# Swaps in a minibinder against a peptidase A2 domain-containing protein

The target is the peptidase A2 domain-containing protein from Candidatus Andersenbacteria bacterium RIFCSPHIGHO2_12_FULL_45_11.

Target sequence: MKFAYKKSFVDPVPGFETGLIYRPIIPIILVGHTGELRFNALVDTGSDQTILPLVDVESITGLTIDRSIVSSVQGRLEHHTENLFLGNATRLRLSNDEVEYEFPGPVWFSDDGNSPAILGHSGFLEFFNISFNGSAKELTITPNDNFKGTTKKLSW

Starting binder: MKERNDIMQVTNGKLKKGGYSIIVIIGGSTITFPFDTEEEMEELDFDDNADDESYIKIYFLFREASKRKLTDEDIKELYEKVKDVLKSQ

This is the structural model for those sequences.
């Protein structure tokens, strides 16, 4: 399964005045019994956890989030503290025009409104072999031996 | 010209009963654009080849539905991000 990098804009700095960068951001679907949410998530080898913003999760997906199961961590920036709440029985879907993968969590939900959606080691990278091509600005994602999900081949 | 300081994230939600939502996170705030059906949202013309009249109609929809909290540049960014979401469905 192959994805193109997505165009992103960051605060300009000297030597990078356009603020334009291409990142391995892919669509990921949080699957629930009443509905689903689609996030644009960064594939991030520097994150231990898979983290999604806590926005309309329970109302759309019907998933329960036990806010008593919390990890208070130094934010992905060194001076921010955020609370991560573990989602109960979470499932993610990753698809393109050809193939679809659906797999279990864990997925954590951040109470920081500025937190990006992140696919980290736990809940994502452990299930896939990933190749990043910086020249072509694309990544290739293939299930590995740890993958415990389902594969659906899409026609046409 | 002022630099844009807030990061915009656009998420969409589909309800099995037929509801659809575009959910915008900007500056730590959440703005939700609900539709009764996905078809109602799809009737908005987000085509890459859409004419200026179609864009202007969508612009005013987002401006009014957000209670004018979004700047012109925010709405331009939101428009492009929604197009991307629709292409990947």
């Amino acid at each position: 399964m192959k994805f193109a990098y997505k165009k992103s804009f960051v605060d300009p700095v000297p030597g990078f005045e356009t603020g334009l960068i291409y990142r391995p951001i892919i669509p990921i679907i949080l699957v629930g019994h009443t509905g689903e949410l689609r996030f644009n998530a960064l594939v991030d080898t520097g994150s231990d956890q898979t983290i999604l913003p806590l926005v309309d999760v329970e109302s759309i997906t019907g998933l329960t989030i036990d806010r008593s199961i919390v990890s208070s961590v130094q934010g992905r920036l060194e001076h921010h503290t955020e609370n991560l709440f573990l989602g109960n029985a979470t499932r993610l879907r990753l698809s393109n025009d050809e193939v679809e993968y659906e797999f279990p969590g864990p997925v954590w939900f951040s109470d920081d409104g500025n937190s990006p959606a992140i696919l980290g080691h736990s809940g994502f990278l452990e299930f896939f072999n990933i190749s990043f091509n910086g020249s072509a600005k694309e990544l290739t994602i293939t299930p590995n031996d740890n993958f415990k999900g389902t594969t659906k081949k899409l026609s046409w | 010209m002022k630099e844009r300081n807030d990061i915009m994230q656009v998420t969409n939600g589909k309800l099995k009963k037929g509801g659809y939502s575009i959910i915008v996170i900007i500056g730590g705030s959440t703005i939700t654009f609900p539709f009764d059906t996905e078809e109602e949202m799809e009737e908005l013309d987000f085509d890459d080849n859409a004419d200026d009249e179609s864009y202007i109609k969508i612009y005013f929809l987002f401006r009014e539905a957000s209670k004018r909290k979004l700047t012109d540049e925010d709405i331009k960014e939101l428009y492009e991000k929604v197009k991307d979401v629709l292409k990947s469905q």

All structures and binding outcomes here are computed predictions, not measurements.

## Trial 1: methionine 1 to leucine, asparagine 12 to histidine, aspartate 52 to glutamate

Q: How do these binder swaps affect binding?

A: The variant is predicted to bind far worse than the start. Of the replaced residues, only Asn12 has steady contact, pairing backbones with target Arg38. The variant has no reliable placement, so its contacts are unknown.

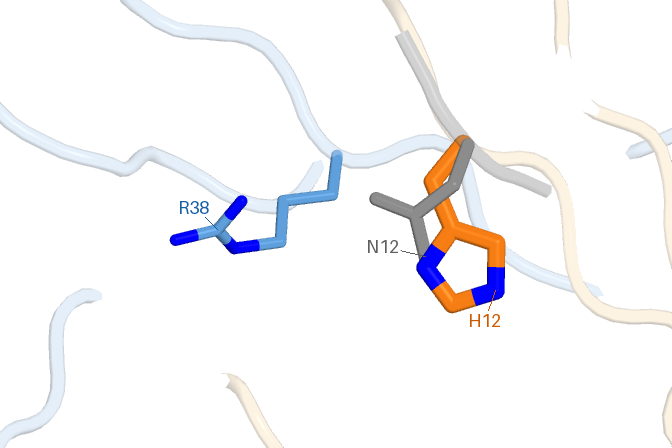
Asparagine 12 to histidine beside target Arg38, with the old side chain gray, the new orange and the target blue. Only one of the repeated predictions is pictured each time, with dashes for its possible hydrogen bonds; the text follows the consensus of the predictions, so the two can differ.

## Trial 2: glutamine 9 to tryptophan, isoleucine 23 to glutamate, serine 88 to glutamine

Q: How does this compare with the start?

A: It is expected to be a weaker binder, its position uncertain. Originally, binder Gln9 and Ser88 hydrogen-bond to target Ser115 and Arg38, respectively. Binder Ile23 lies against target Asp56, which might repel glutamate.

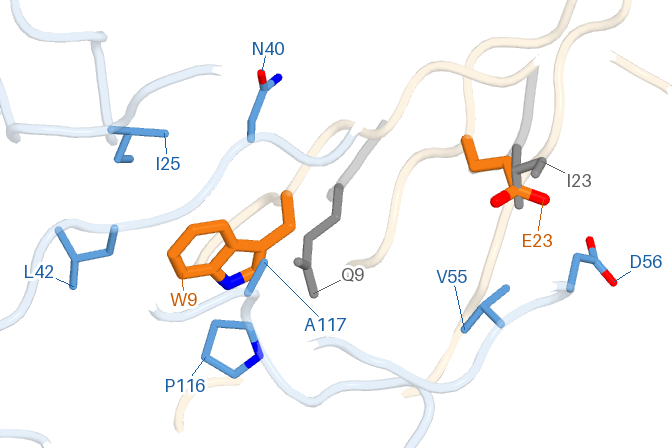
Glutamine 9 to tryptophan and isoleucine 23 to glutamate, with target Asp56 and Pro116.

## Trial 3: asparagine 12 to tyrosine, lysine 14 to tyrosine, aspartate 84 to serine

Q: What follows from these swaps?

A: A large predicted loss. Serine cannot keep binder Asp84's salt bridge to target Lys6. Whether binder positions 12 and 14 still pair backbones with target Arg38 and Glu36 is unresolved.

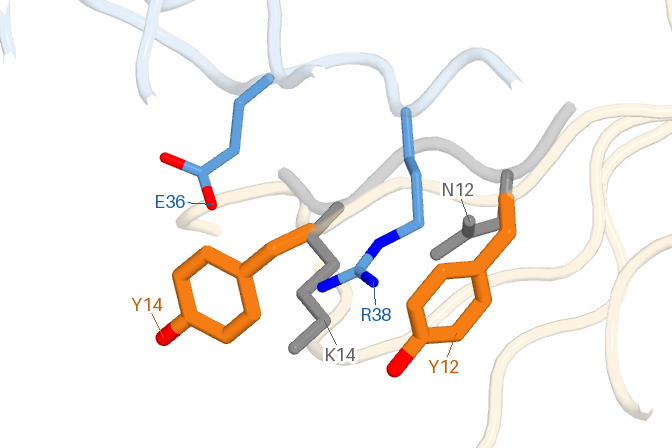
Asparagine 12 and lysine 14, each to tyrosine, with target Glu36 and Arg38.

## Trial 4: threonine 11 to serine, lysine 16 to aspartate, isoleucine 25 to threonine

Q: Tighter or weaker?

A: This variant is predicted to bind much more weakly, without a dependable pose. Binder Thr11 normally meets target Leu37 and Phe39, and binder Ile25 meets target Pro53, Val55 and Gly113. Smaller, more polar replacements may cover these nonpolar patches poorly.

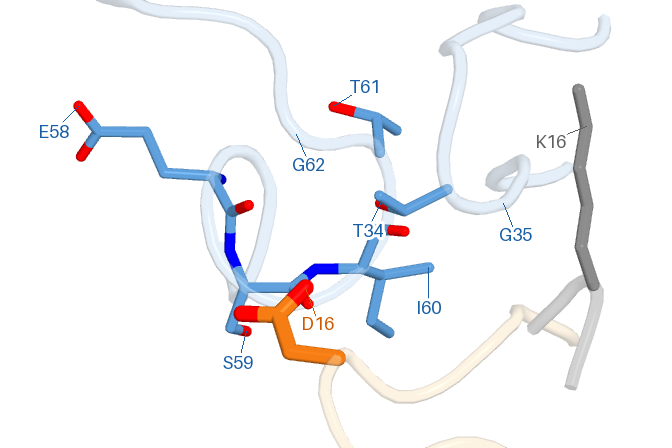
Lysine 16 to aspartate, overlaid on the starting pose near target Thr34 and Glu58.

## Trial 5: glycine 13 to isoleucine, lysine 16 to arginine, aspartate 84 to glutamine

Q: What does this combination do?

A: It is predicted to diminish binding sharply. Binder Gly13 grazes target Glu36, Leu37 and Ile60, so a side chain might crowd them, though the new geometry is uncertain.

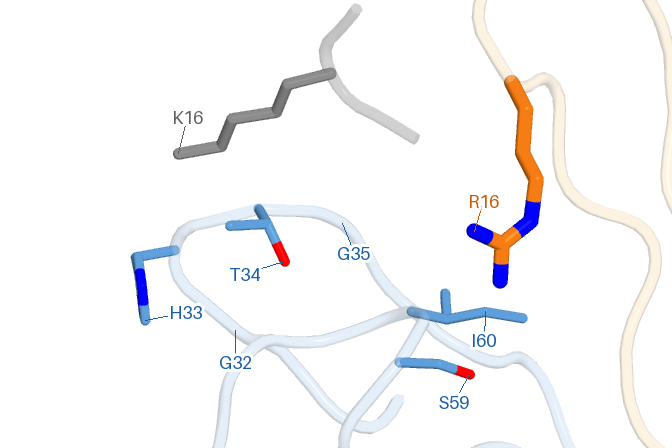
Lysine 16 to arginine, overlaid on the starting pose near target His33 and Thr34.

## Trial 6: glutamate 3 to aspartate, glutamine 9 to arginine, isoleucine 23 to lysine

Q: How does this more positive binder fare?

A: It is expected to be far weaker. Binder Lys23 could in principle pair with target Asp56, Ile23's neighbor, but no trustworthy pose supports that.

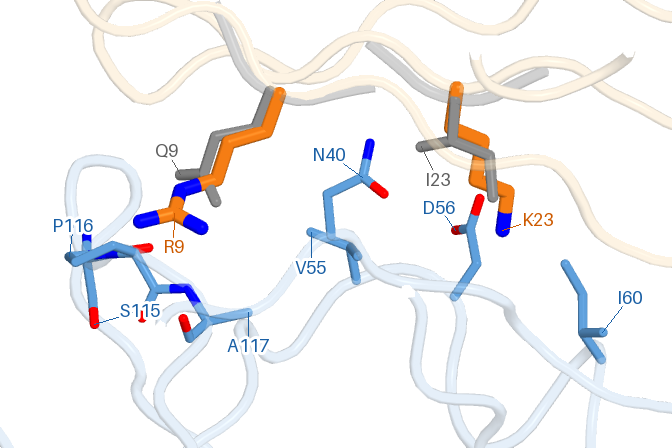
Glutamine 9 to arginine and isoleucine 23 to lysine, overlaid on the starting pose near target Asp56 and Ser115.

## Trial 7: leucine 15 to tyrosine, lysine 16 to threonine, aspartate 84 to histidine

Q: Which way does binding move?

A: The predicted loss is large. Binder Leu15 makes a hydrophobic contact with target Ile60, where bulkier tyrosine may fit poorly. The new contacts are undetermined.

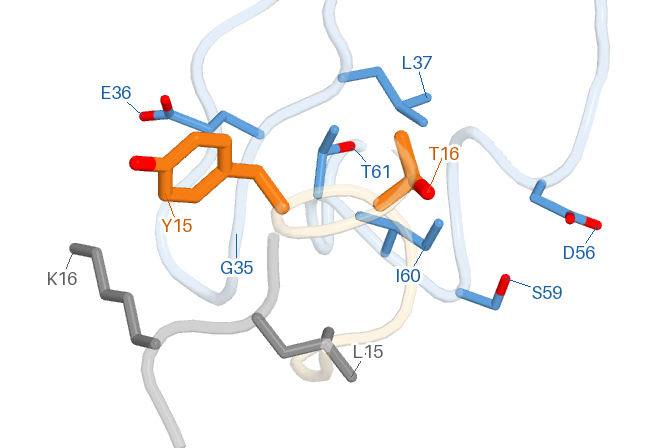
Leucine 15 to tyrosine and lysine 16 to threonine, overlaid on the starting pose near target Gly35 and Ile60.

## Trial 8: asparagine 12 to lysine, lysine 16 to asparagine, isoleucine 23 to asparagine

Q: What is expected here?

A: A much weaker binder is expected, with no clear placement. Binder Lys16 lies along target His33 and Thr34 and hydrogen-bonds to His33's backbone, which shorter asparagine may not reach.

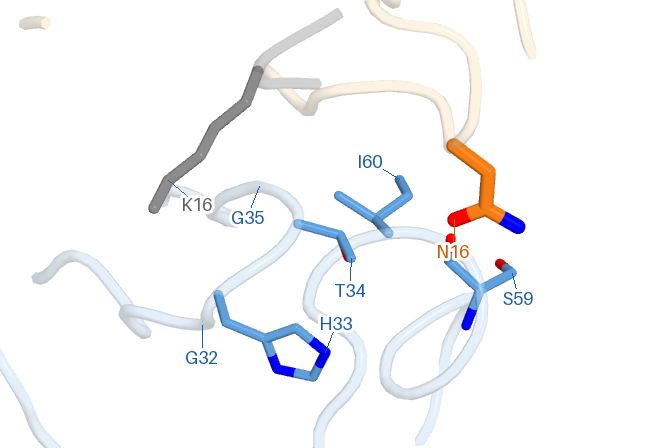
Lysine 16 to asparagine, overlaid on the starting pose near target His33 and Thr34.

## Trial 9: threonine 11 to tyrosine, glycine 13 to tyrosine, threonine 32 to arginine

Q: What do these larger side chains do?

A: They are predicted to diminish binding greatly. The pose is uncertain, but the rings may crowd target Leu37, and binder Thr32's hydrogen bond to target Asp56 may be lost.

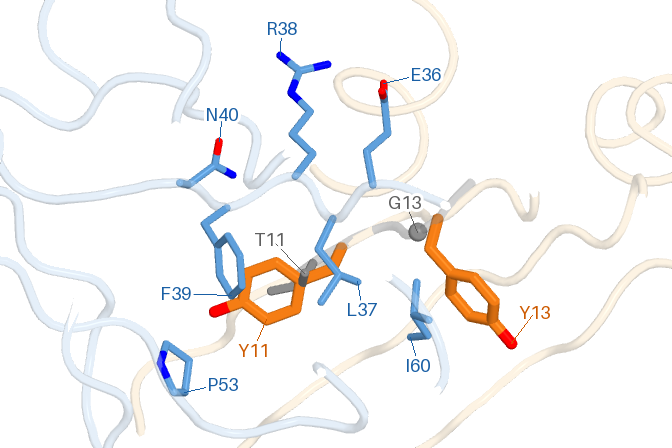
Threonine 11 and glycine 13, each to tyrosine, with target Leu37 and Phe39.

## Trial 10: glutamate 3 to glutamine, glutamine 9 to glutamate, valine 85 to tyrosine

Q: Does binding change?

A: The variant is predicted to bind far worse, its contacts unresolved. Binder Gln9 hydrogen-bonds to target Ser115's backbone, and binder Val85 brushes target Arg38. Added charge or bulk may suit these spots poorly.

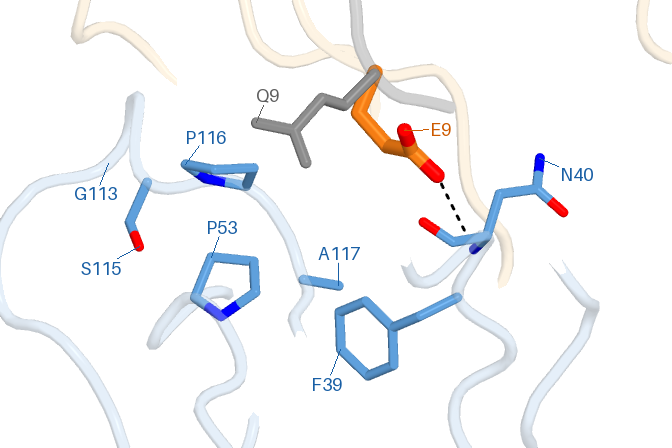
Glutamine 9 to glutamate, with target Ser115, Pro116 and Ala117.

## Trial 11: glycine 13 to threonine, lysine 16 to glycine, isoleucine 25 to valine

Q: How does this set fare?

A: It brings a large predicted loss and no reliable pose. Glycine lacks the side chain that binder Lys16 rests against target His33 and Thr34, which may contribute.

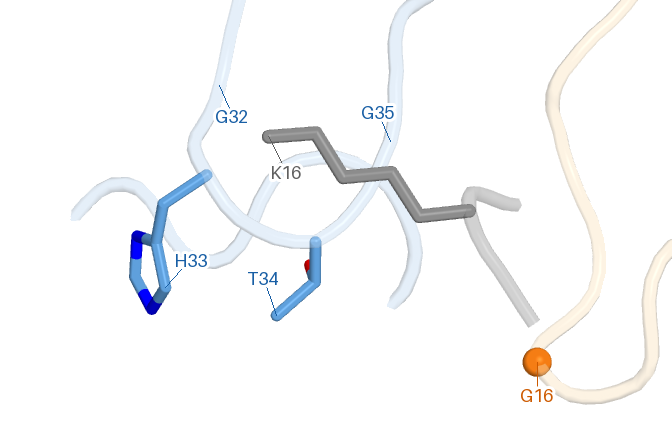
Lysine 16 to glycine, overlaid on the starting pose near target His33 and Thr34.

## Trial 12: lysine 14 to leucine, isoleucine 23 to lysine, glycine 28 to alanine

Q: How does this compare with the best design so far, still the start?

A: It is predicted to bind much more weakly. Binder Gly28's backbone hydrogen-bonds to target Asn114, and alanine might restrict that loop, but no dependable pose confirms this.

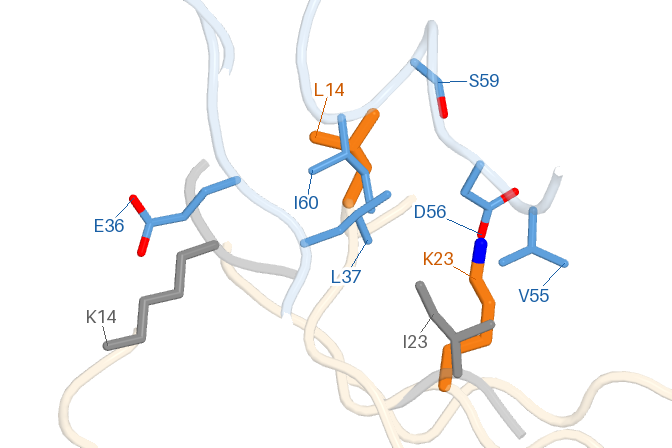
Lysine 14 to leucine and isoleucine 23 to lysine, overlaid on the starting pose near target Glu36 and Asp56.

## Trial 13: asparagine 12 to phenylalanine, isoleucine 25 to leucine, aspartate 84 to methionine

Q: What do these nonpolar replacements do?

A: They are predicted to boost binding, and all carry forward. Binder Phe12 keeps the backbone pairing and packing with target Arg38, whose flat charged group can suit an aromatic ring. Binder Met84 trades a salt bridge for packing against target Lys6 and Asn40. Binder Leu25 retains target Val55 and Gly113 but loses Pro53.

Elsewhere, binder Ile7 gains contact with target Asn114, and binder Thr11 with target Val55. Added packing may explain the result, though no swap is isolated.

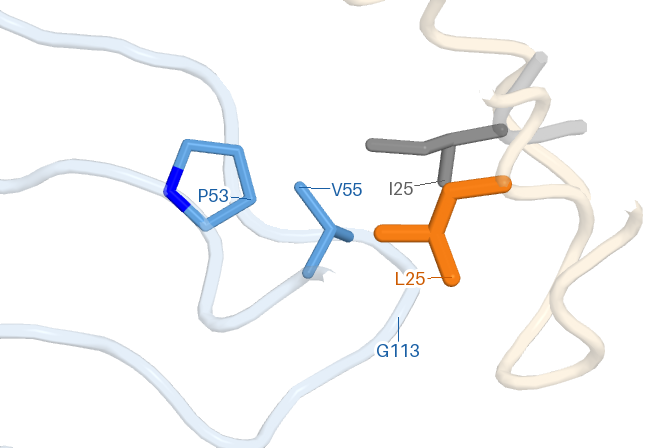
Isoleucine 25 to leucine, with target Pro53, Val55 and Gly113.

## Trial 14: leucine 25 to glutamate, leucine 86 to phenylalanine, lysine 87 to proline

Q: How does this compare with the trial 13 design?

A: It is predicted to bind worse and is dropped. Binder Glu25 still meets target Val55 and Gly113, perhaps unfavorably for a charge. Binder positions 86 and 87 still only skim target Arg38, though proline may distort their helix. Binder Ile7 loses target Asn114, while binder Val85 gains target Phe39 and Asn40.

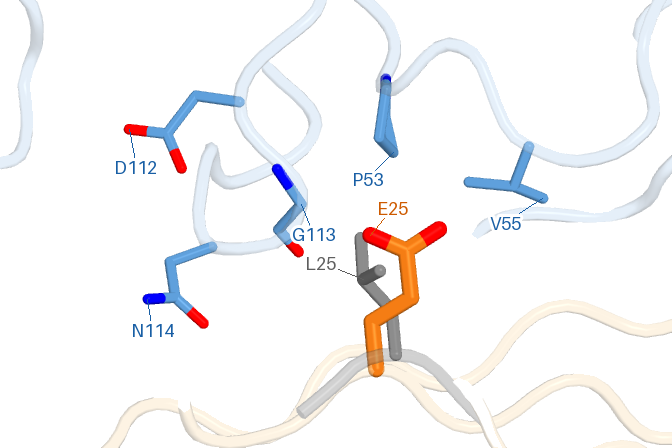
Leucine 25 to glutamate, with target Val55 and Gly113.

## Trial 15: isoleucine 7 to histidine, glycine 27 to aspartate, valine 85 to isoleucine

Q: What is the net effect?

A: Predicted binding is about the same, so the trial 13 design stays. Binder His7 loses target Asn114, which binder Asp27 only grazes. Binder Ile85 reaches target Phe39 as well as Arg38, and binder Glu3 gains a salt bridge to target Arg23. These changes may cancel.

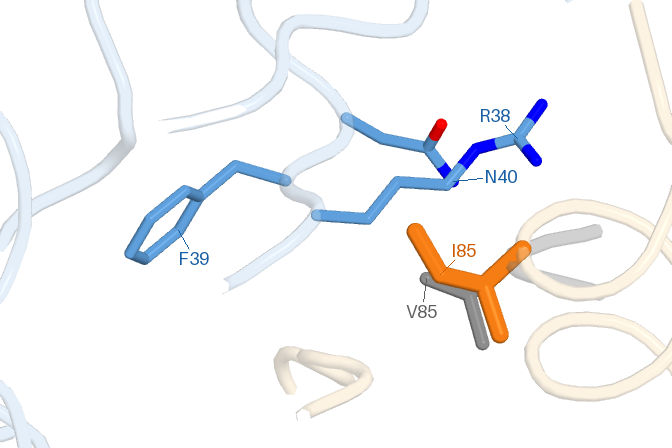
Valine 85 to isoleucine, with target Arg38, Phe39 and Asn40.

## Trial 16: glutamate 3 to asparagine, threonine 11 to isoleucine, aspartate 51 to asparagine

Q: How does this compare with the best design so far?

A: It is predicted to bind far more tightly, and all three swaps are kept. Binder Ile11 loses target Val55 but retains Leu37 and Phe39, which plausibly prefer its hydrocarbon to threonine's hydroxyl. Binder Asn3 has no steady contact, and Asn51 only brushes target Lys7.

The binder also shifts: its Leu25 reaches target Pro53, its Gly28 replaces Ile7 in bonding to target Asn114, and its Asp45 forms a salt bridge with target Arg38. No single swap can take the credit.

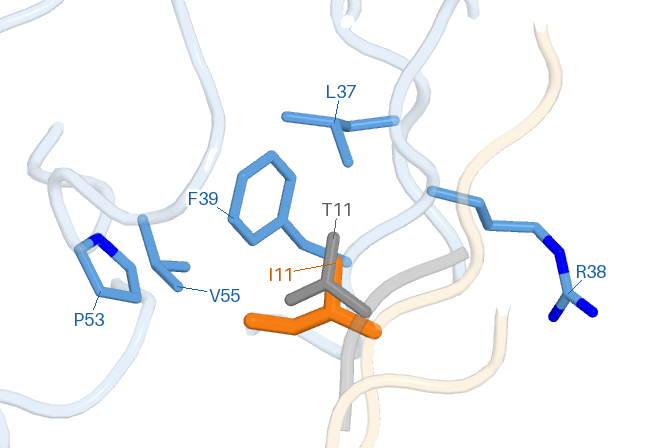
Threonine 11 to isoleucine, with target Leu37 and Phe39.

## Trial 17: asparagine 5 to aspartate, glutamine 9 to valine, phenylalanine 60 to methionine

Q: What do these swaps do to the trial 16 design?

A: They leave predicted binding roughly unchanged and are not kept. Binder Val9 still touches target Pro116 but loses glutamine's hydrogen bonds to the Ser115 and Ala117 backbones. Binder Met60, like phenylalanine, rests against target Phe9. New hydrogen bonds, from binder Asp5 and Val10 to target Asn114 and Asn40 respectively, may compensate.

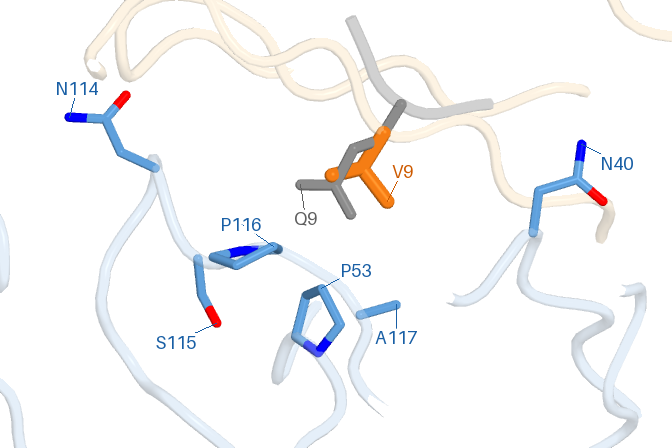
Glutamine 9 to valine, with target Ser115, Pro116 and Ala117.

## What this target wants

The best design overall combines the swaps of trials 13 and 16, and is predicted to bind far better than the start.

Final binder: MKNRNDIMQVIFGKLKKGGYSIIVLIGGSTITFPFDTEEEMEELDFDDNANDESYIKIYFLFREASKRKLTDEDIKELYEKVKMVLKSQ

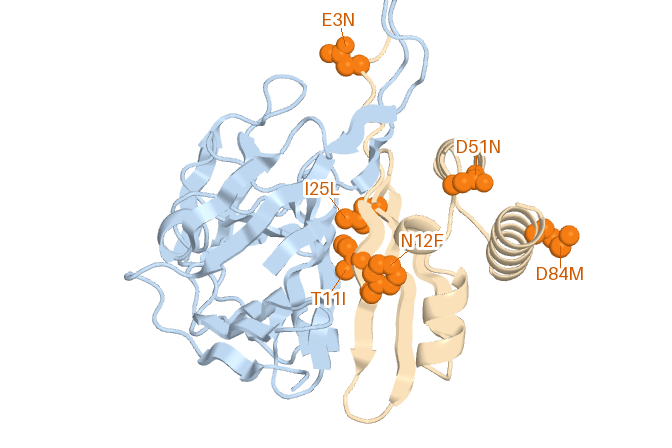
The final complex, target pale blue and binder pale orange, with side chains changed from the start as orange spheres.

The predictions favor binder positions 12, 14 and 16 pairing backbones with target Arg38, Glu36 and Thr34. Around them, they favor nonpolar side chains: binder Ile11 against target Leu37 and Phe39, Leu15 against target Ile60, and Leu25 against target Pro53 and Val55. Binder Phe12 fits, although histidine and tyrosine there appear in predicted losses.

The binder's second helix adds Tyr55 and Ile56 against target Leu20, and Tyr59 and Phe60 against target Phe9. Binder Asp45, Asp48 and Arg63 complement the charges of target Arg38, Lys6 and Asp11.

In the binder, the predictions favor keeping Gly13, Lys16 and Ile23, and avoiding charge at positions 9 and 25. Because every swap comes with others, these preferences remain inferences.